User: This site poses a mixed chemical problem. Greasy patches lie beside acidic and basic side chains, so a binder must bury nonpolar surface without leaving charges unanswered. The target is a YlxR family protein from unclassified Schaalia, and the binder is a nanobody, numbered straight along its chain rather than by an antibody scheme.
Target sequence: MPHSQRSELPAPSRDETQMRTCVGCGTRARRDSLIRLVLVPPGVLQVDPDRQRPGRGTWVHADAVCISRARQRRGFQRSLRMAPIIEDSVWDQLGDLAQEATHDASTNRVMEAGWKPMGTR
Starting nanobody: QVQLQESGGGVVGPGGSLRLACAFSGRTLDILRLAWFRQTPGEERDFVAAIKLYYGTTSYGDFVEGRFTITRDNAKNTVNLQMNFLKPEDTADYYCAASVFGSRRREVDYWGQGTQVTVSS

A model of the two together, with the target as the first chain:
């Protein structure tokens, strides 16, 4: 049963059960500010779209620097203490999520909705 | 494959309200963003609202002026558009749209069939 809808008056915002370490930069951040990847049998790493899939998880900031560092320094492997299969599509998905995180949803422009302006070729 | 089906269109007087729903199915974990667009005859499709599924953030077209609200119902796999204080210029066909992982330049990848909204005195 998900608990995402329950509201409580929070104590200080540093609830450690909600904190995870980014494998790119090594800093702790709230889990809802990070991308979760989950290890699924037979040892394949996948992006976890709702952060709730069962399995061993690993976390990275939704930004190009942290994602690049995770790839270059094998951050997921160190975090999971094993070498998962990481398909190229996972890196593409991480890139897509980093772009989505910076998409300015408050500016209502046709180009922001993914439709090309007339004359763009 | 992602399928989108709109519902909830109809006829209402000025100042009235309607609630549109977009049911999405198929490979729903591929979806990055769901959006509403509207179209009048002879015009291009205008952006109305969007919700980023991984982050939960929303955006609106400037003409919305706080009158519409986009929300997601995870249990029903729907995205809803609550439309209040409707004006005759809101008369249009309303389309649900989805952008998925791998989409170039955040273009719309899937469209629904549309639902007509008519605001008349």
């Amino acid at each position: 049963m998900p608990h995402s809808q329950r509201s409580e008056l929070p104590a200080p915002s540093r609830d450690e059960t909600q904190m995870r370490t980014c494998v790119g930069c090594g800093t702790r951040a709230r889990r809802d500010s990070l991308i979760r990847l989950v290890l699924v049998p037979p040892g394949v790493l996948q992006v976890d779209p709702d952060r709730q899939r069962p399995g061993r998880g690993t976390w990275v900031h939704a930004d190009a620097v942290c994602i690049s560092r995770a790839r270059q320094r094998r951050g997921f492997q160190r975090s999971l203490r094993m070498a998962p299969i990481i398909e190229d599509s996972v890196w593409d998905q991480l890139g897509d999520l980093a772009q989505e995180a910076t998409h300015d949803a408050s500016t209502n422009r046709v180009m922001e909705a993914g439709w090309k302006p007339m004359g763009t070729r | 494959q992602v399928q989108l089906q709109e519902s909830g269109g109809g006829v209402v007087g000025p100042g009235g309200s309607l609630r549109l729903a977009c049911a999405f199915s198929g490979r729903t974990l591929d979806i990055l963003r769901l959006a509403w667009f509207r179209q009048t005859p002879g015009e291009e499709r205008d952006f109305v609202a969007a919700i980023k599924l991984y982050y939960g953030t929303t955006s609106y077209g400037d003409f919305v002026e706080g009158r519409f609200t986009i929300t997601r119902d995870n249990a029903k796999n729907t995205v809803n558009l609550q439309m209040n204080f409707l004006k005759p210029e809101d008369t249009a066909d309303y389309y649900c749209a989805a952008s998925v992982f791998g989409s170039r330049r955040r273009e719309v990848d899937y469209w629904g069939q549309g639902t007509q909204v008519t605001v008349s005195s």
What does the starting design, our first baseline, do at this surface?

Model: Every structure and outcome here is computed, and no laboratory measurement was used. In the model, the nanobody's Leu29 and Tyr54 cover the target's Pro49, while Leu32 and Tyr55 lie against the helix carrying Leu97 and Glu100. Arg33 forms a salt bridge with Glu100. Lys52 hydrogen-bonds to the backbone of Glu100 and His103. Phe101 rests on Gln93, Asp96 and Leu97, and Gly102 makes a backbone hydrogen bond to Asp96.

User: Take a variant with three replacements in the nanobody: lysine 52 to leucine, tyrosine 55 to phenylalanine and glycine 102 to proline. How does it fare?

Model: It is predicted to be damaging, so the baseline stays. Leu52 still touches the target's Glu100 but loses the hydrogen bonds to Glu100 and His103, probably because its side chain is nonpolar. Phe55 turns toward Ser33, Leu34, Ala62 and Ala101. Pro102 loses Gly102's bond to Asp96, though neighboring Ser103 gains one. The pose shifts, and the three effects can't be separated.

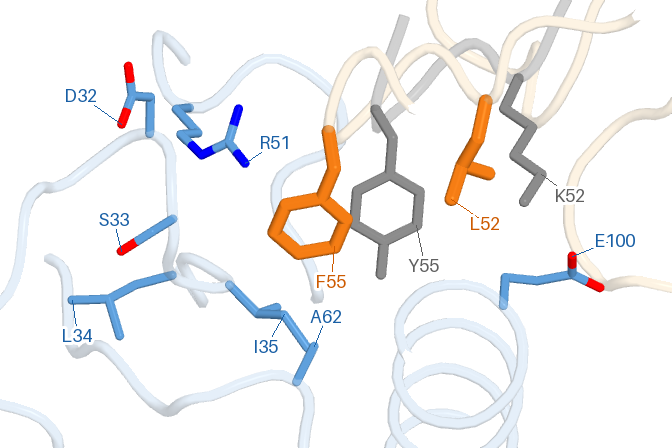
Lysine 52 to leucine and tyrosine 55 to phenylalanine near the target's Leu34, Ala62 and Glu100, with old side chains gray, new ones orange and target residues blue. The close-ups each come from a single predicted structure, whose polar contacts are dashed; the description keeps to bonds found in a majority of the models.

User: What about leucine 32 to proline together with threonine 58 to valine?

Model: That variant is predicted to be severely damaging, and the baseline is unchanged. Leu32 had been resting on the target's Leu97 and Glu100, while Thr58 had no steady contact. The model finds no reliable placement for the variant, so there are no new contacts to explain the loss. Proline's restricted backbone may be part of it.

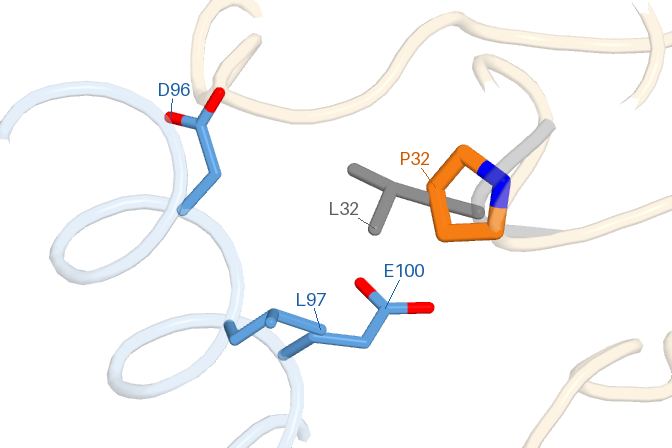
Leucine 32 to proline, laid onto the earlier design's pose, beside the target's Asp96, Leu97 and Glu100.

User: Suppose leucine 32 becomes phenylalanine, phenylalanine 101 becomes methionine and arginine 105 becomes tyrosine.

Model: Severe damage is predicted here too, and the baseline holds. Leu32 and Phe101 both contact Leu97 on the target, and Arg105 sits near Lys116, a like charge. Replacing Arg105 removes that clash of charges, yet the variant has no dependable predicted pose. The contacts can't say which replacement matters most.

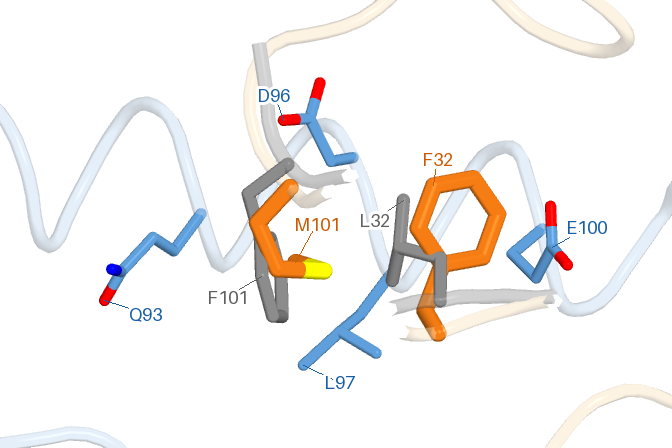
Leucine 32 to phenylalanine and phenylalanine 101 to methionine, laid onto the earlier design's pose, near the target's Gln93, Asp96, Leu97 and Glu100.

User: Now leucine 29 to phenylalanine, with tyrosine 55 to arginine.

Model: The pair is predicted to be severely damaging, so neither replacement is kept. Leu29 had covered the target's Pro49. Tyr55 had touched Ala62, Glu100 and Ala101 and hydrogen-bonded to the backbone of Leu97. Arginine may suit the nonpolar part of that surface poorly, but the modelled position is too uncertain to show it.

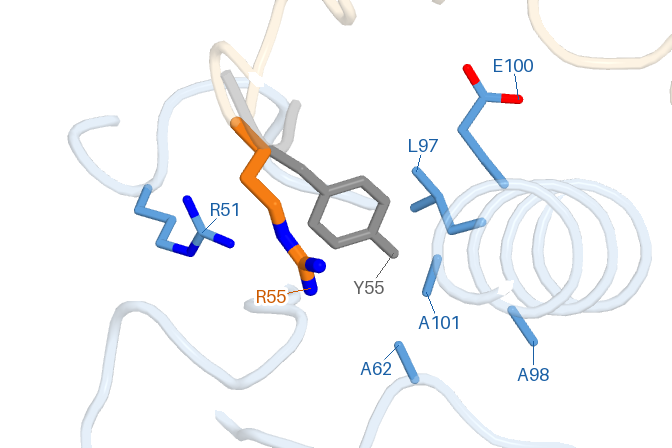
Tyrosine 55 to arginine, laid onto the earlier design's pose, near the target's Ala62, Leu97, Glu100 and Ala101.

User: Next, a variant in the third loop: phenylalanine 101 to tryptophan, glycine 102 to alanine and valine 108 to glutamate.

Model: This is predicted to be severely damaging, and the baseline remains. Phe101 had lain against the target's Gln93, Asp96 and Leu97, Gly102 had bonded to Asp96, and Val108 had only grazed Ala113 and Gly114. Tryptophan is aromatic but larger than phenylalanine, so fit may be a problem. With no trustworthy pose, that stays a guess.

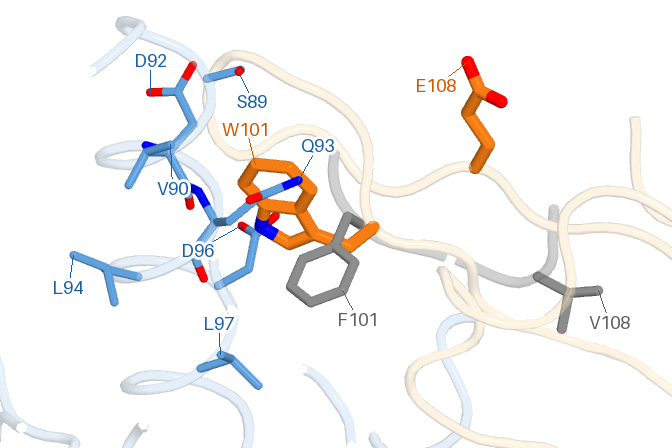
Phenylalanine 101 to tryptophan and valine 108 to glutamate, laid onto the earlier design's pose, with the target's Gln93, Asp96 and Leu97 among the residues drawn.

User: How about leucine 29 to glutamate, lysine 52 to asparagine and arginine 106 to glycine?

Model: Severely damaging, according to the prediction; the baseline is kept. Leu29 had been on the target's Pro49, Lys52 had reached Glu100 and His103, and Arg106 had made only slight contact with Ala113. Asparagine lacks lysine's positive charge, which may matter beside Glu100. The new arrangement is too unsure to assign blame.

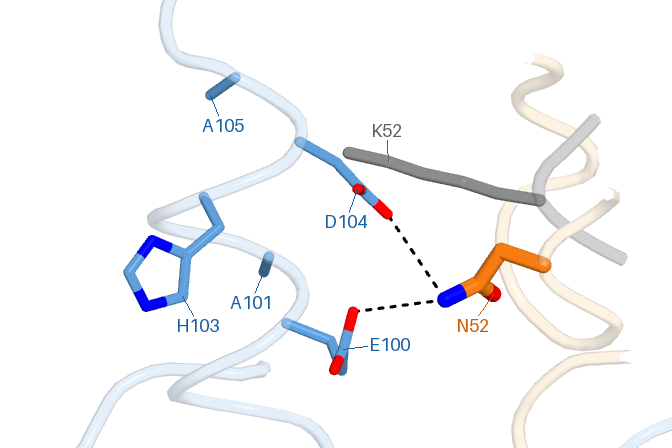
Lysine 52 to asparagine near the target's Glu100, His103 and Asp104.

User: And leucine 29 to arginine with tyrosine 55 to arginine?

Model: Again the prediction is severely damaging, and the baseline stands. This variant shares Arg55 with the earlier phenylalanine 29 variant, and both fail badly. That casts suspicion on Arg55 without proving it, since position 29 changes each time. No steady pose emerges from which to read contacts.

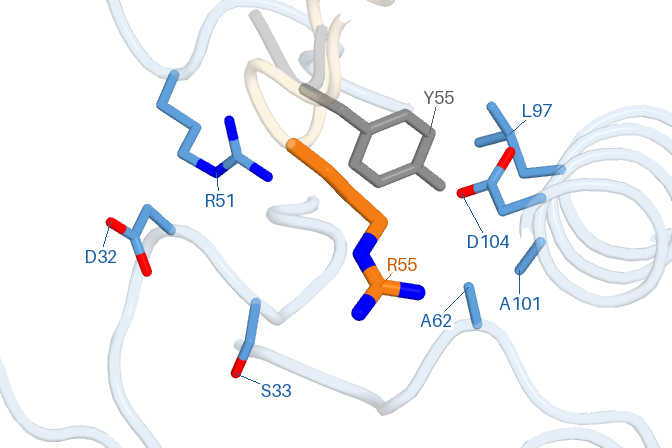
Tyrosine 55 to arginine, with the target's Arg51, Ala62, Leu97 and Ala101 among the residues drawn.

User: Try tyrosine 55 to leucine alongside arginine 106 to glycine.

Model: It is predicted to be damaging, though less so than the variants just before it, and the baseline does not change. Leu55 keeps only Ala101 of the target, losing Ala62, Glu100 and the bond to Leu97's backbone. Leucine is smaller and not aromatic, which may explain the thinner contact. Gly106 lightly touches His103, Asn108 and Arg109, the pose shifts, and Lys52 no longer lies against His103.

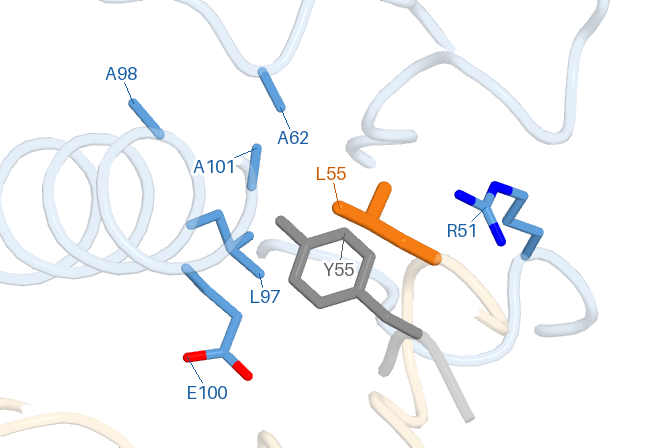
Tyrosine 55 to leucine near the target's Ala62, Leu97, Glu100 and Ala101.

User: What if lysine 52 to asparagine is paired only with arginine 106 to glycine?

Model: The pair is predicted to be severely damaging, so the baseline is retained. Both replacements appeared earlier with glutamate 29, so that glutamate is not needed for a severe loss. Losing Lys52's charge near the target's Glu100 may contribute, but the model gives no firm placement to confirm it.

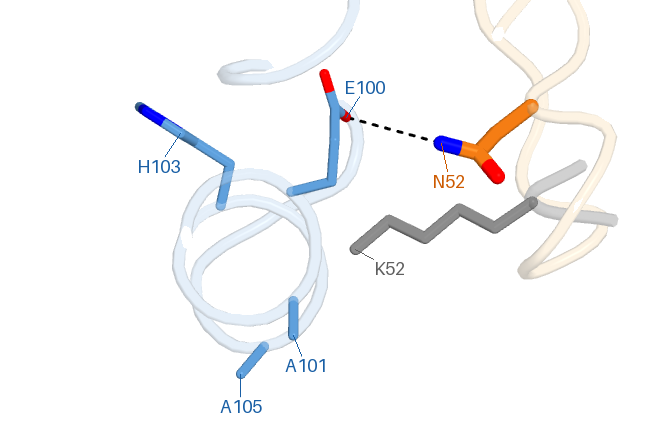
Lysine 52 to asparagine near the target's Glu100, Ala101, His103 and Ala105.

User: Consider tyrosine 55 to phenylalanine, arginine 105 to lysine and arginine 106 to leucine.

Model: This variant is predicted to be advantageous and becomes the new baseline, carrying all three replacements. Phe55 settles against the target's Ser33, Leu34 and Ala62, losing Tyr55's bond to Leu97's backbone. Lys105 now lies near Gln99 rather than Lys116, which may ease repulsion between like charges. Leu106 contacts His103. The pose shifts, and the gain belongs to the group, not to any one replacement.

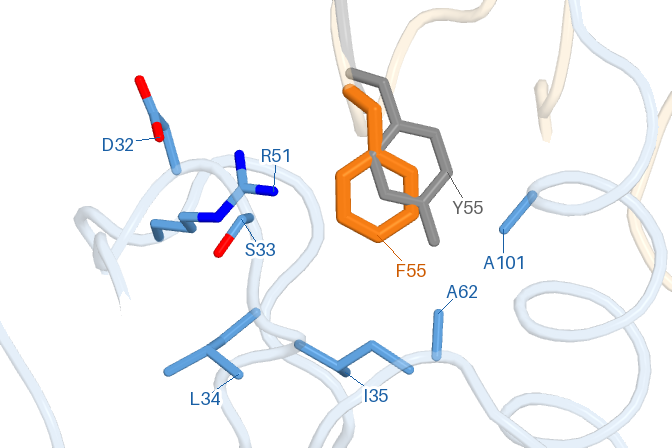
Tyrosine 55 to phenylalanine, with the target's Ser33, Leu34, Arg51 and Ala62 among the residues drawn.

User: From that baseline, phenylalanine 55 goes back to tyrosine and phenylalanine 101 becomes leucine.

Model: The result is predicted to be severely damaging, and Phe55 and Phe101 stay. Phe101 had contacted the target's Gln93, Asp96 and Leu97. Because Tyr55 was accommodated in the starting design, the loss of an aromatic ring at 101 may weigh more. The two aren't tested apart, and the variant's pose is unresolved.

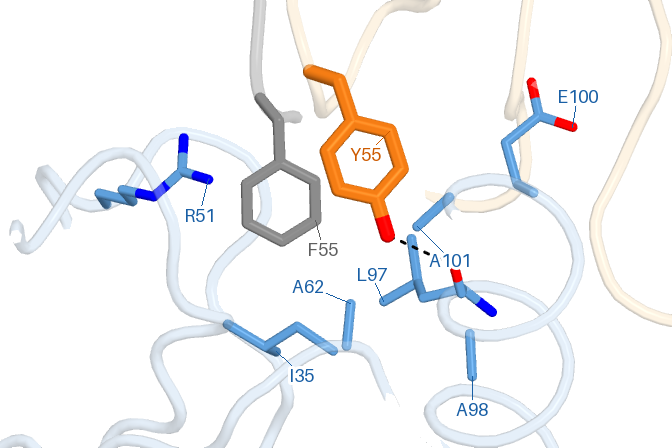
Phenylalanine 55 to tyrosine near the target's Arg51, Ala62, Leu97 and Glu100.

User: Now arginine 33 to lysine, plus serine 59 to isoleucine.

Model: Predicted to be advantageous, this variant becomes the baseline with both replacements. Lys33 keeps the salt bridge to the target's Glu100, touches Trp115 and hydrogen-bonds to the backbone of Ala113 and Gly114. Ile59 moves from Ala105 to Arg109, Glu112 and Ala113, where its larger nonpolar side chain may bury more surface. As the pose shifts, Phe37 gains Met118 and Phe47 gains Ala113, while Leu32 loses Leu97 and Leu106 loses His103.

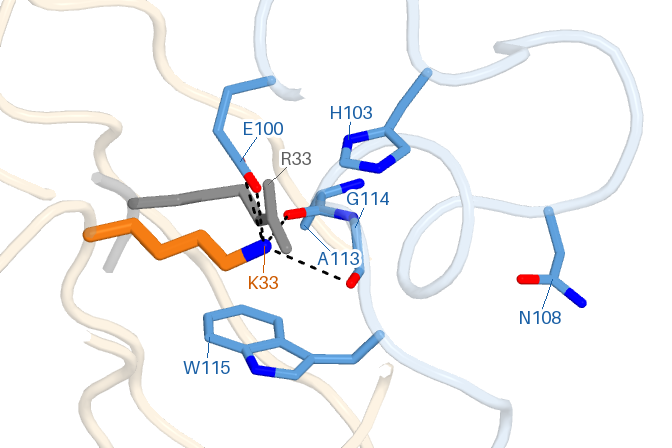
Arginine 33 to lysine near the target's Glu100, Ala113, Gly114 and Trp115.

User: On this baseline, what do lysine 52 to asparagine, phenylalanine 55 to leucine and leucine 106 to glycine do together?

Model: Together they are predicted to be severely damaging, so all three are dropped. In the current baseline, Lys52 forms a salt bridge with the target's Glu100. Asn52, being uncharged, can't replace it and makes only slight contact with Leu97 and Glu100. Leu55 trades Ser33, Leu34 and Ala62 for Glu100 and Ala101. Gly106 loses the side-chain contacts with Trp115 and Lys116, though backbone bonding to Lys116 survives.

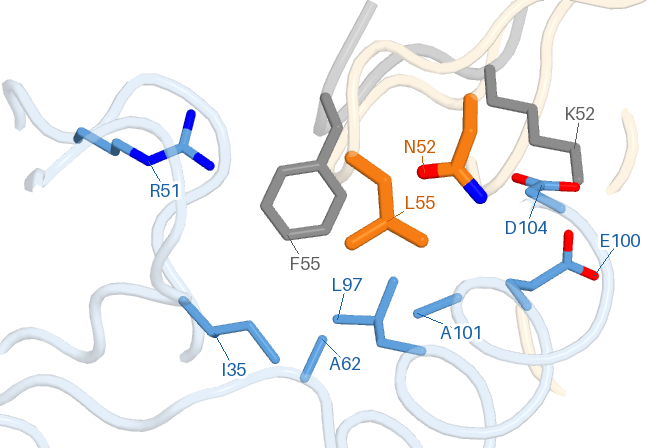
Phenylalanine 55 to leucine and lysine 52 to asparagine, with the target's Ala62, Leu97, Glu100 and Ala101 among the residues drawn.

User: And leucine 32 to arginine with leucine 106 to histidine?

Model: Severe damage is predicted, and the baseline stays put, even though the new contacts look reasonable. Arg32 forms salt bridges with the target's Asp96 and Glu100. His106 touches Gly114 and Trp115 and hydrogen-bonds to Gly114's backbone. Some contacts disappear, including Phe37 with Met118 and Ser99's hydrogen bond to Trp115, but the contacts don't explain so large a loss.

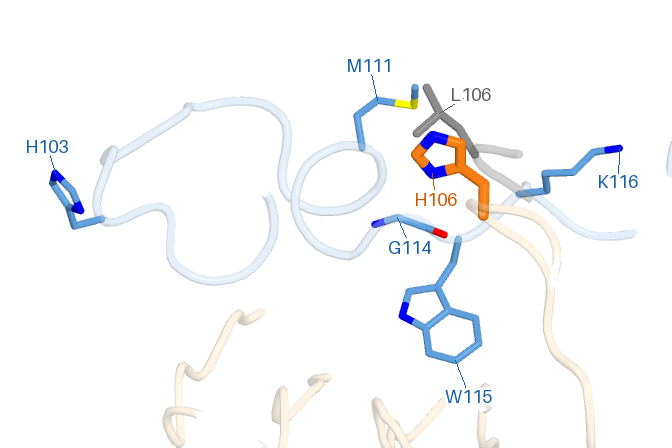
Leucine 106 to histidine near the target's His103, Gly114, Trp115 and Lys116.

User: What about lysine 52 to asparagine with arginine 104 to proline?

Model: That variant is predicted to be severely damaging, and the baseline is kept. Lys52 had its salt bridge with the target's Glu100, hydrogen bonds to the backbone of Glu100 and Glu112, and contact with Ala113. Arg104 had no steady contact. Losing lysine's charge is a plausible factor, but proline 104 could also contribute, and no stable pose is predicted.

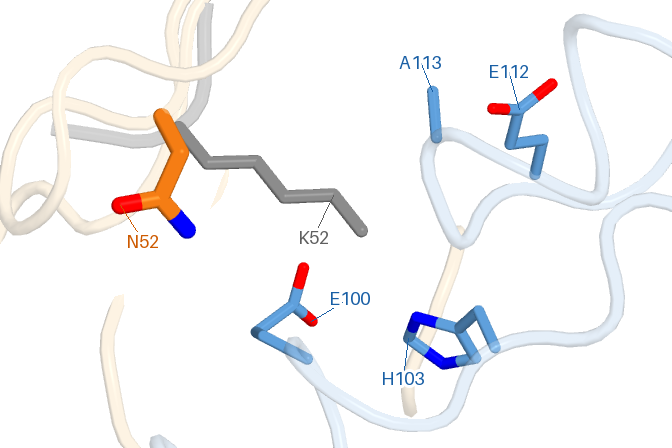
Lysine 52 to asparagine, laid onto the earlier design's pose, near the target's Glu100, His103, Glu112 and Ala113.

User: Which design stands as the overall best?

Model: It is the one with lysine 33, phenylalanine 55, isoleucine 59, lysine 105 and leucine 106. It is predicted to improve on the start, with moderate confidence in its interface.
Best design: QVQLQESGGGVVGPGGSLRLACAFSGRTLDILKLAWFRQTPGEERDFVAAIKLYFGTTIYGDFVEGRFTITRDNAKNTVNLQMNFLKPEDTADYYCAASVFGSRKLEVDYWGQGTQVTVSS

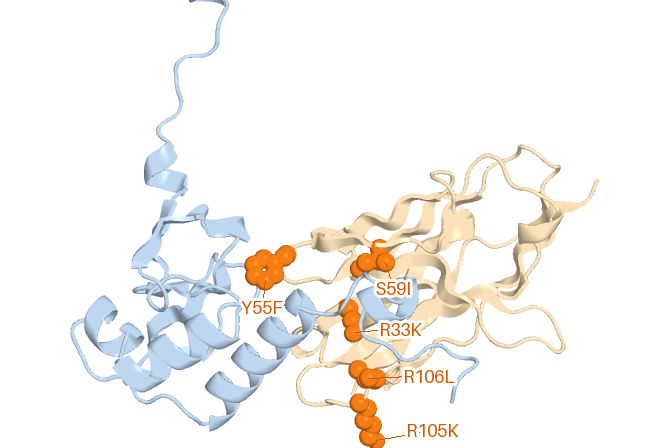
The whole final complex, with the target pale blue, the nanobody pale orange and side chains that differ from the start shown as orange spheres.

User: So what does this target want from a binder?

Model: The predictions favor positive charge facing the target's Glu100: lysine at 33, where arginine also served, and lysine at 52, where every variant with leucine or asparagine loses. They favor an aromatic side chain at 55, with phenylalanine in the best design and leucine or arginine only in losing variants. Phenylalanine at 101 suits the surface around Leu97; methionine, tryptophan and leucine there all accompany severe losses.

Nonpolar side chains fit at 59, near Ala113, and at 106, near Trp115. Glycine or histidine at 106 appears only in losing variants. Keeping leucine at 29 and 32 and glycine at 102 also looks prudent, since no replacement there has been part of a gain. Avoid giving up Lys52's charge, and don't assume that added salt bridges will help, as arginine 32 shows. Replacements were always tested in groups, so these are leanings for each position, not isolated effects.